Antibody Fv variants against a tail fiber assembly protein

Target, a tail fiber assembly protein: MNYFEATQSAYTRTPVRLPEWGDGKYVFWGTLNVPVVTTDESGVESESYEEYSGLCLSDGGGVSPYIATEEESISSDWSVI

Starting Fv: VH: QVQLQESGPGLVKPSETLSLTCTVSGFLSSNDFYHWVRQAPGKGLEWLGVIDVDGDTGYNTPFTSRLTISVDTSKNQFSLKLSSVTAADTAVYYCARDREFEGLHWGQGTLVTVSS VL: EIVLTQSPDFQSVTPKEKVTITCRASQSIEGFRHWYQQKPDQSPKLLIKHVSKLVSGIPSRFSGSGSGTDFTLTINSLEAEDAATYYCQQYNVWTSTFGQGTKLEIK

A model of the two together, with the target as the first chain:
């Protein structure tokens, strides 16, 4: 399937991967709390968390927002898990 | 500490409905999938079904006519109802949580006996 | 429908020996694949996730591997505490299957 079909599969709760990724790397639709650093008028940094909902990458121990590379986005080799 | 806890009657009469609830400590997460699995005495694990926080379900094929899994996110609970039970439904029933497809973490299990 | 067949069904083993348990799927269908250990009167415990990834806190004598429709659990130097029943699992989001189990006993 192409990348667009893969993102639709993930949105409907069926995770996807590329063949070269193996068993422990996949994309799913999820919600994460993502750290956001803000700087006040005095230059003081603080950290808070924002809710992210969208494509998530699991890569063997961590989960993060997924942003496809150009090669991944044009691939037709996506498969469901 | 117990993360998932099964509760419900341990004895159910034939032809009646077996009803169990799993209470999850913390929140039911939209990233997670919530499963029921059973194990008859001396037998292997038998998967029954799965539910997510939106109420979408998957059932093991032999159970599609008798099994209903439901979720109550306000109580952090998901539940199982198995209708028209027989002695063959006597088993330990486990609830389990699959965090982000990393594998199942299981409750302690509860024995349900189907007997007159 | 996928059937997972484990081999062997049962093995009586001597401590310090190597044990290999194989799980074979009836079809070449993609899915997540894990191993569980269940001791008598206990709930199953996740042992290896995604074929080969050892779960934190599990001894390094356990390992997993696999390709195609087969994946294996290996115990390199069996300890007495490893006497248990082992289950493989293969699943996608809405459908799951367990193997029939492999019981290991201490000889």
């Amino acid at each position: 399937m192409n990348y667009f079909e893969a993102t639709q599969s993930a949105y409907t709760r069926t995770p996807v991967r590329l063949p070269e990724w193996g068993d422990g790397k996949y994309v799913f639709w999820g919600t994460l709390n993502v750290p956001v650093v803000t700087t006040d008028e005095s230059g003081v940094e603080s950290e808070s968390y924002e809710e992210y909902s969208g494509l998530c990458l699991s890569d063997g121990g961590g989960v993060s927002p997924y942003i496809a590379t150009e090669e991944e986005s044009i691939s037709s080799d996506w498969s469901v898990i | 500490q117990v993360q998932l806890q099964e509760s419900g009657p341990g004895l159910v009469k034939p032809s009646e409905t077996l009803s169990l609830t799993c209470t999850v400590s913390g929140f039911l997460s939209s990233n997670d999938f919530y499963h029921w699995v059973r194990q008859a005495p001396g037998k292997g694990l038998e998967w029954l079904g799965v539910i997510d926080v939106d109420g979408d379900t998957g059932y093991n094929t032999p159970f599609t006519s008798r099994l209903t899994i439901s979720v109550d996110t306000s109580k952090n609970q998901f539940s199982l109802k198995l209708s028209s039970v027989t002695a063959a439904d006597t088993a330990v029933y486990y609830c389990a949580r699959d965090r982000e497809f990393e594998g199942l973490h299981w409750g302690q299990g509860t024995l349900v006996t189907v007997s007159s | 429908e996928i059937v997972l067949t484990q081999s062997p069904d049962f093995q009586s083993v001597t401590p310090k020996e190597k044990v290999t348990i194989t799980c074979r799927a009836s079809q070449s269908i993609e899915g997540f694949r894990h191993w569980y250990q269940q001791k008598p009167d206990q709930s199953p415990k996740l042992l290896i996730k995604h074929v080969s990834k050892l779960v934190s806190g599990i001894p390094s004598r356990f390992s997993g591997s696999g390709s195609g429709t087969d994946f294996t659990l290996t115990i390199n130097s069996l300890e007495a505490e490893d006497a248990a029943t082992y289950y493989c699992q293969q699943y996608n989001v809405w459908t799951s299957t367990f193997g029939q189990g492999t019981k290991l006993e201490i000889k």

Binder residues carry HC (heavy chain) or LC (light chain), and unprefixed residues belong to the target. Numbering is sequential along each chain. All structures and binding outcomes here are computational estimates, and none has been measured.

At the starting site, HC F101 and LC F32 lie against target P15 and Y26. HC D52 and HC D54 form salt bridges with R13, LC E30 with R17, and LC R33 with D23. HC N31 hydrogen-bonds to the backbone of T31. The starting Fv is the first running best.

Trial 1. HC S30->V with LC N92->M ranks lower. In CDR-H1, valine keeps the backbone hydrogen bond to R13 and adds packing on T31, while methionine in CDR-L3 loses a faint contact with I81. LC W94 settles against R13, but the HC D54 salt bridge and the packing of LC V93 on P15 disappear, which may outweigh the additions.

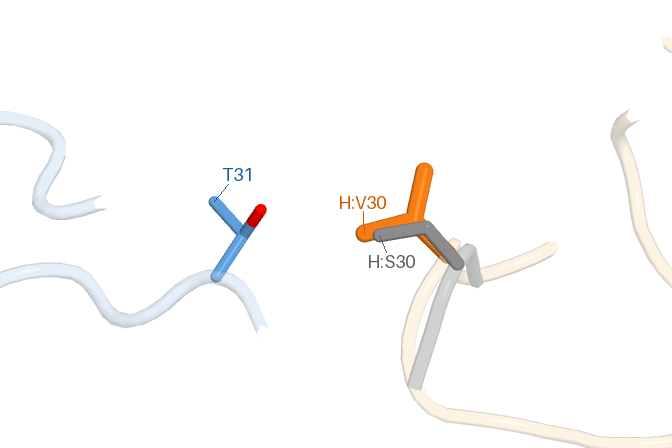
HC S30->V beside target T31, with the old side chain gray, the new one orange and the target blue. Dashes in these pictures mark polar contacts in a single prediction; the discussion ignores those that don't recur across predictions.

Trial 2. HC N31->T gives a large predicted loss. Asparagine hydrogen-bonds to the backbone of target T31, and the variant cannot be placed reliably. The shorter, branched threonine plausibly lacks the reach of the amide.

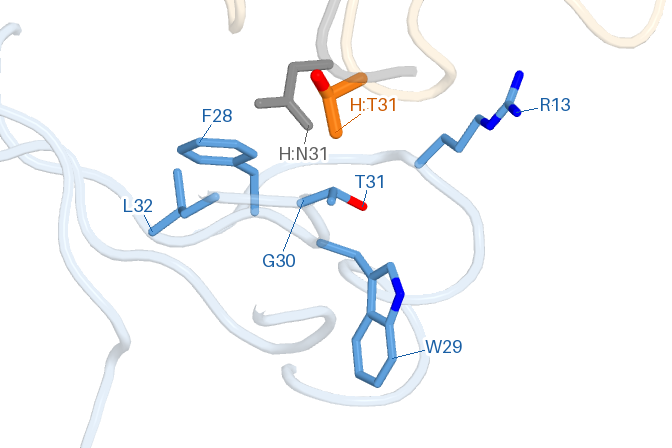
HC N31->T among target R13, F28, G30 and T31.

Trial 3. With HC N31->T, LC R33->T and LC N92->D, the modelled interaction gets much weaker. No dependable pose emerges. The HC substitution is already damaging alone, so any added cost of removing the LC R33 salt bridge to D23 is hidden.

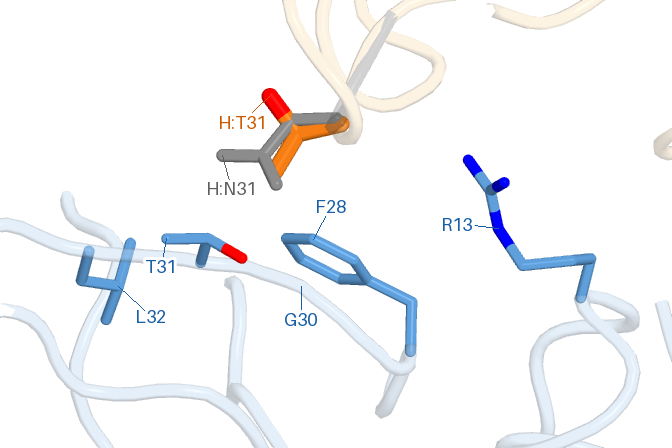
HC N31->T laid onto the earlier pose, near target F28, G30 and T31.

Trial 4. HC E100->Y, LC G31->I and LC K53->R are predicted to be tolerated, ranking about level. Tyrosine keeps the backbone bond to Y26 and extends its packing from F28 to L32 and V63. Arginine adds a hydrogen bond to the G24 backbone, while isoleucine only grazes the target. The extra contacts bring no clear benefit, and the running best stays.

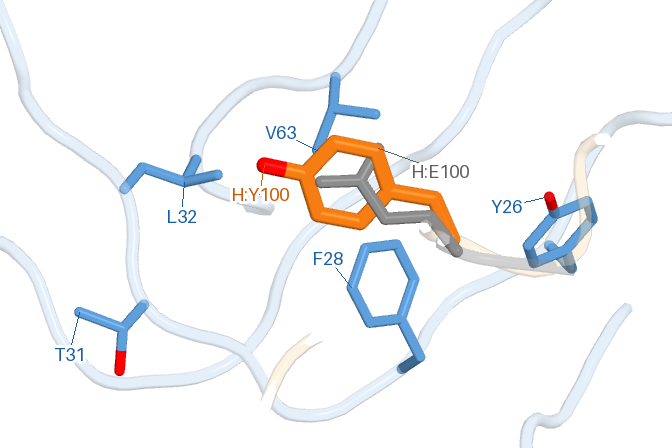
HC E100->Y with target Y26, F28, L32 and V63.

Trial 5. HC F101->S plus LC H50->I is far less likely to bind, by the model. The CDR-H3 phenylalanine covers P15, Y26 and F28, and the CDR-L2 histidine meets D23, G24 and Y26. The new geometry is uncertain, but removing both rings probably strips much of the packing around Y26.

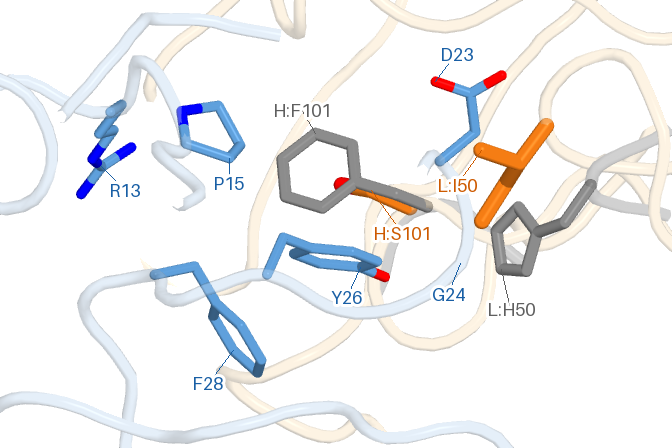
LC H50->I and HC F101->S around target P15, D23, Y26 and F28.

Trial 6. HC D54->N, LC F32->L and LC W94->P rank far lower. They remove a charge paired with R13, a ring lying on P15, Y26 and I81, and a tryptophan skimming R13. Proline may also distort CDR-L3. Without a trustworthy structure, these causes stay entangled.

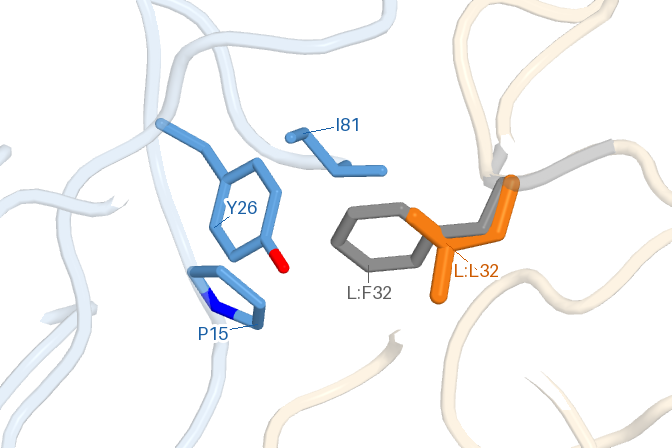
LC F32->L overlaid on the earlier pose, with target P15, Y26 and I81.

Trial 7. HC D32->T with LC R33->I is predicted to be severely damaging. The aspartate only brushes R13, whereas the arginine pairs with D23. Isoleucine cannot replace that salt bridge, a possible cause, although the pose is unresolved and neither substitution is tested alone.

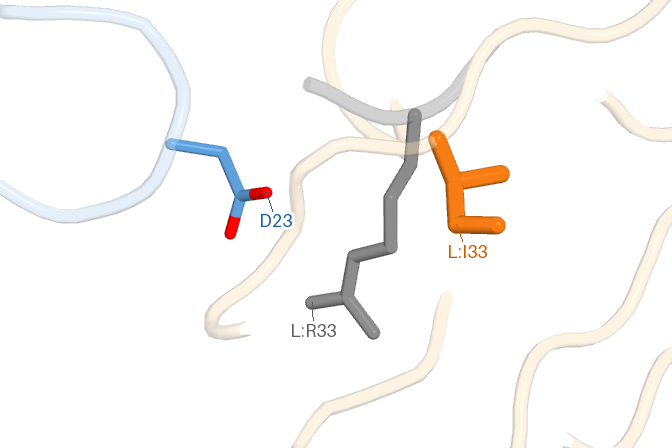
LC R33->I superposed on the earlier pose, beside target D23.

Trial 8. HC N31->S, HC E100->K and LC V51->K produce a predicted loss. The original residues contact T31, the Y26 and F28 patch, and D23, respectively. The variant has no reliable placement, so the shortened polar side chain and the added positive charge are both candidate explanations.

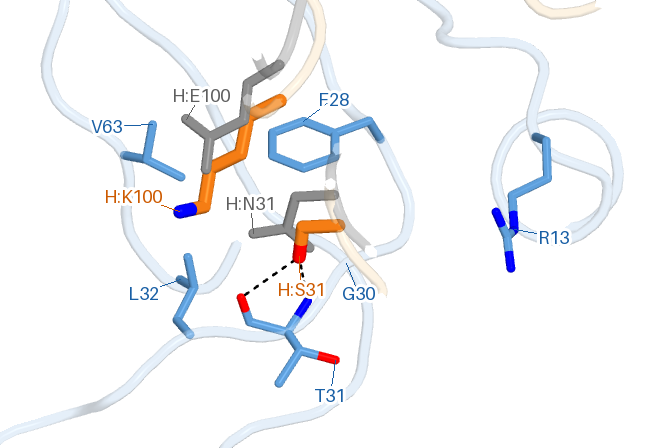
HC E100->K and HC N31->S near target F28, T31 and V63.

Trial 9. After HC F33->L and HC F101->T, the modelled interaction is much weaker. The first ring rests on R13, the second on P15, Y26 and F28. Threonine seems too small to cover that broad patch, though the new contacts cannot be read with confidence.

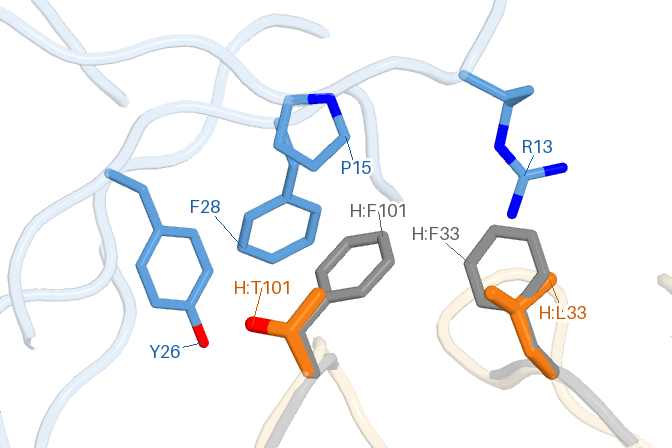
HC F101->T and HC F33->L laid onto the earlier pose, with target R13, P15, Y26 and F28.

Trial 10. LC G31->N with LC F32->G ranks far lower. The model finds no convincing arrangement. LC G31 makes only marginal contact, while deleting the neighbouring ring would presumably leave a gap over P15, Y26 and I81 and loosen CDR-L1.

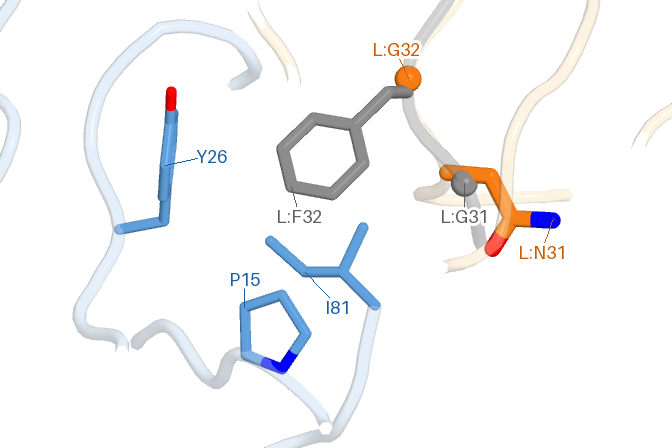
LC F32->G and LC G31->N overlaid on the earlier pose, facing target P15, Y26 and I81.

Trial 11. HC S30->T with HC F33->L ranks higher and becomes the running best. Threonine only grazes R13 and T31, losing the backbone bond to R13, and leucine gives up the ring's packing on R13. The HC E102 hydrogen bond to Y26 also goes. These contacts do not explain the gain.

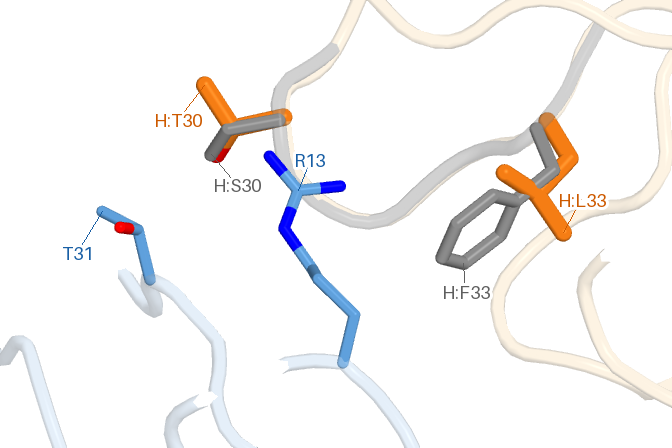
HC S30->T and HC F33->L beside target R13 and T31.

Trial 12. HC N31->S, LC F32->Y and LC V93->I bring a large predicted loss. Serine may fall short of the T31 backbone, tyrosine brings a hydroxyl to the largely nonpolar patch of P15, Y26 and I81, and isoleucine adds bulk by R13 and P15. The pose is too uncertain to choose among these.

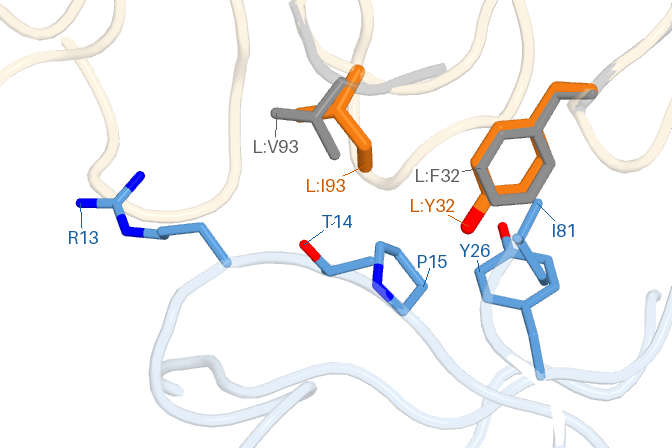
LC F32->Y and LC V93->I superposed on the earlier pose, near target R13, P15, Y26 and I81.

Trial 13. LC K53->Q is predicted to be advantageous and is carried forward. In CDR-L2, lysine rests on G60, whereas glutamine merely skims G24 and G60. No new bond accounts for the gain, though a neutral side chain may suit this edge better.

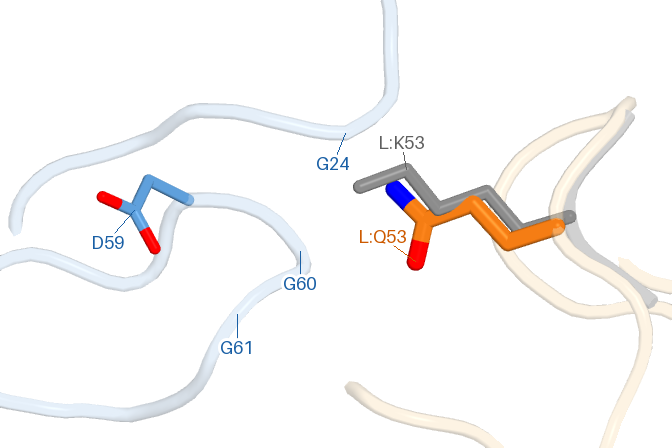
LC K53->Q near target G24, D59, G60 and G61.

Trial 14. HC E100->Y, LC V51->A and LC N92->S make the Fv less likely to bind, by the model. Tyrosine again reaches L32 and V63, and also bonds to the T31 backbone, while serine stays peripheral. Alanine loses most of valine's contact with D23, and LC E30 leaves I81, so thinner LC packing may be responsible.

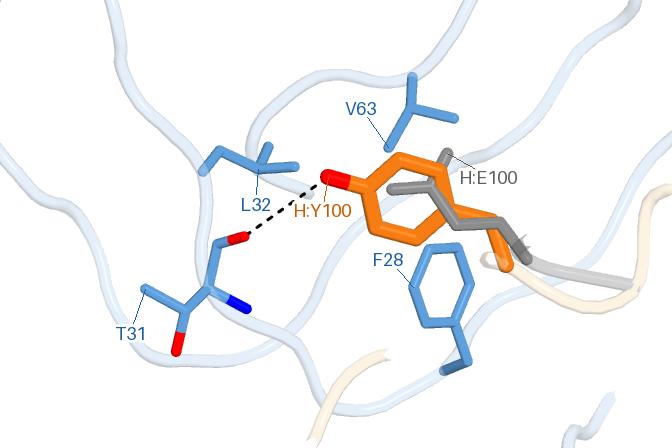
HC E100->Y facing target F28, T31, L32 and V63.

Trial 15. With LC G31->S and LC V51->K, the modelled interaction gets weaker. Serine makes little contact. Lysine forms a salt bridge with D23, but LC R33 loses its own, suggesting that the two compete for the carboxylate. New HC hydrogen bonds to R13 and S58 apparently do not compensate.

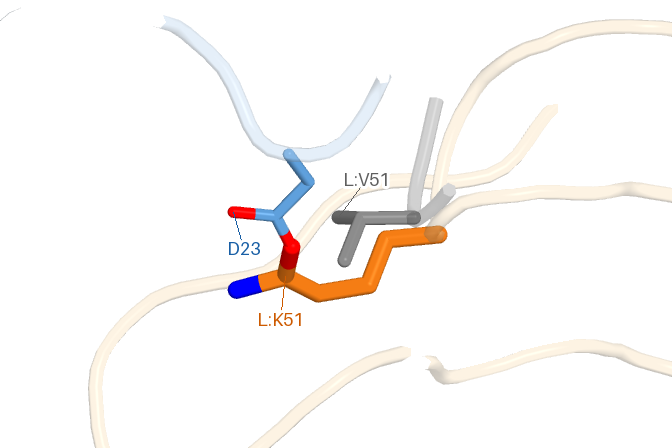
LC V51->K beside target D23.

Trial 16. HC E100->Y with LC Y91->L ranks lower. The new tyrosine adds packing on L32 and V63, and neither residue at LC 91 holds a target contact. However, LC E30 loses R17 and I81, and LC V93 shifts from P15 to R13, so the cost may come indirectly from rearranged LC loops.

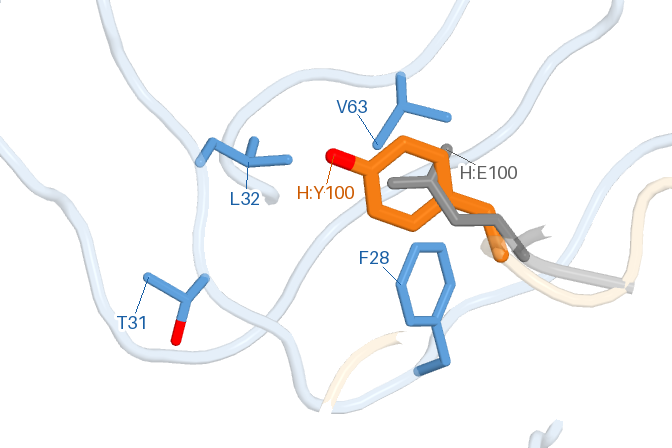
HC E100->Y alongside target F28, T31, L32 and V63.

Trial 17. HC D52->W, HC V53->D and LC V93->Q give a predicted gain and enter the running best. In CDR-H2, tryptophan keeps the packing on R13, while the salt bridge passes to HC D53, a position previously out of contact. Glutamine leaves P15 for V80, and its backbone bonds to that of I81. LC W94 gains hydrogen bonds to T14 and the R13 backbone, and the LC G31 backbone bonds to R17. This wider network plausibly helps, but no substitution can be credited alone.

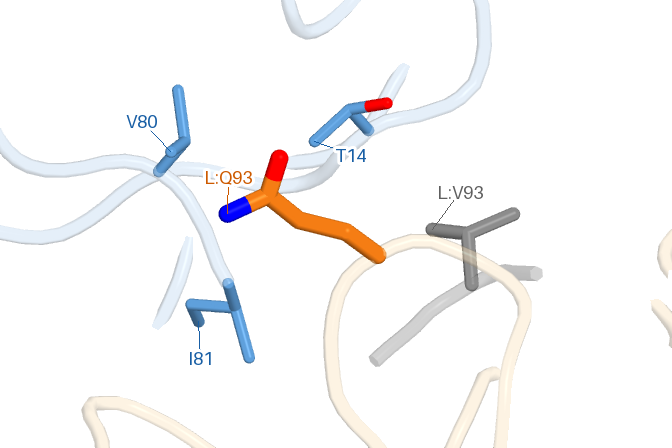
LC V93->Q with target T14, V80 and I81, the old binder laid onto the new pose.

Trial 18. HC N31->W, HC F101->L and LC E30->K are predicted to be severely damaging. No credible pose remains. Tryptophan may crowd the asparagine's niche by F28, G30 and T31, leucine offers no flat face to P15 and Y26, and lysine may repel R17, the glutamate's partner.

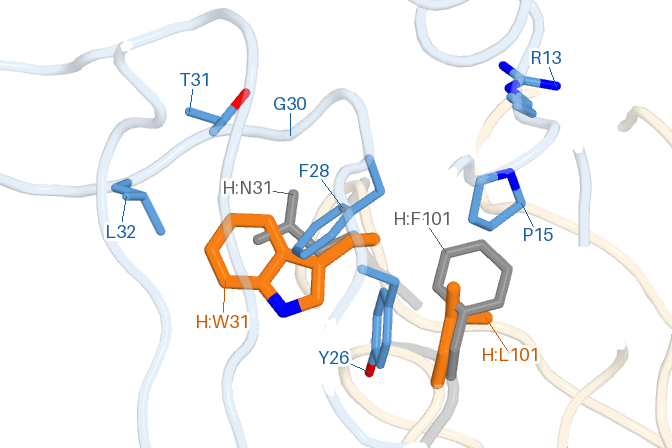
HC N31->W and HC F101->L among target P15, Y26, F28 and T31.

The overall best comes from trial 17 and ranks far higher than the start. It carries HC S30->T, HC F33->L, HC D52->W, HC V53->D, LC K53->Q and LC V93->Q, and its interface is predicted with confidence.

Final Fv: VH: QVQLQESGPGLVKPSETLSLTCTVSGFLSTNDLYHWVRQAPGKGLEWLGVIWDDGDTGYNTPFTSRLTISVDTSKNQFSLKLSSVTAADTAVYYCARDREFEGLHWGQGTLVTVSS VL: EIVLTQSPDFQSVTPKEKVTITCRASQSIEGFRHWYQQKPDQSPKLLIKHVSQLVSGIPSRFSGSGSGTDFTLTINSLEAEDAATYYCQQYNQWTSTFGQGTKLEIK

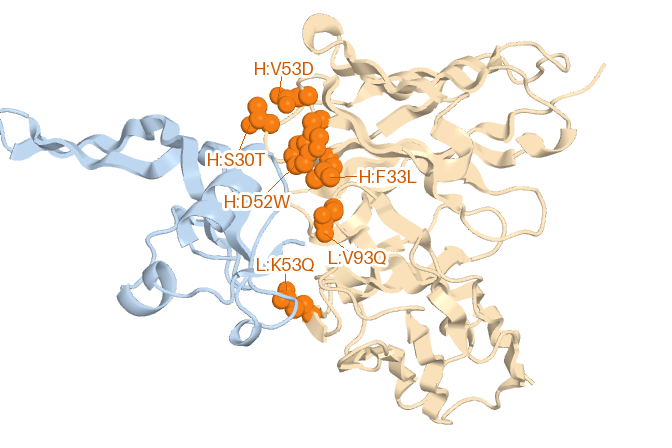
The final complex, with the target pale blue, the binder pale orange and side chains that differ from the start as orange spheres.

The predictions favor rings around target P15, Y26 and F28, supplied by HC F101, LC F32 and LC H50. Every variant replacing one ranks far lower, though always with other substitutions present. They also favor the amide of HC N31 against the T31 backbone, where threonine alone causes a large predicted loss.

Around this core, the favored charges complement the target: HC D53 and HC D54 at R13, LC E30 at R17, and LC R33 at D23. HC W52 and LC W94 add packing on R13, LC Q93 reaches V80 and I81, and glutamine is preferred to lysine at LC 53.

The predictions argue against shrinking the core rings, removing a charge partner without replacing it, or adding a second positive side chain at D23. Extra contact is not enough, since tyrosine at HC 100 always touches more of the target, yet no variant carrying it ranks higher.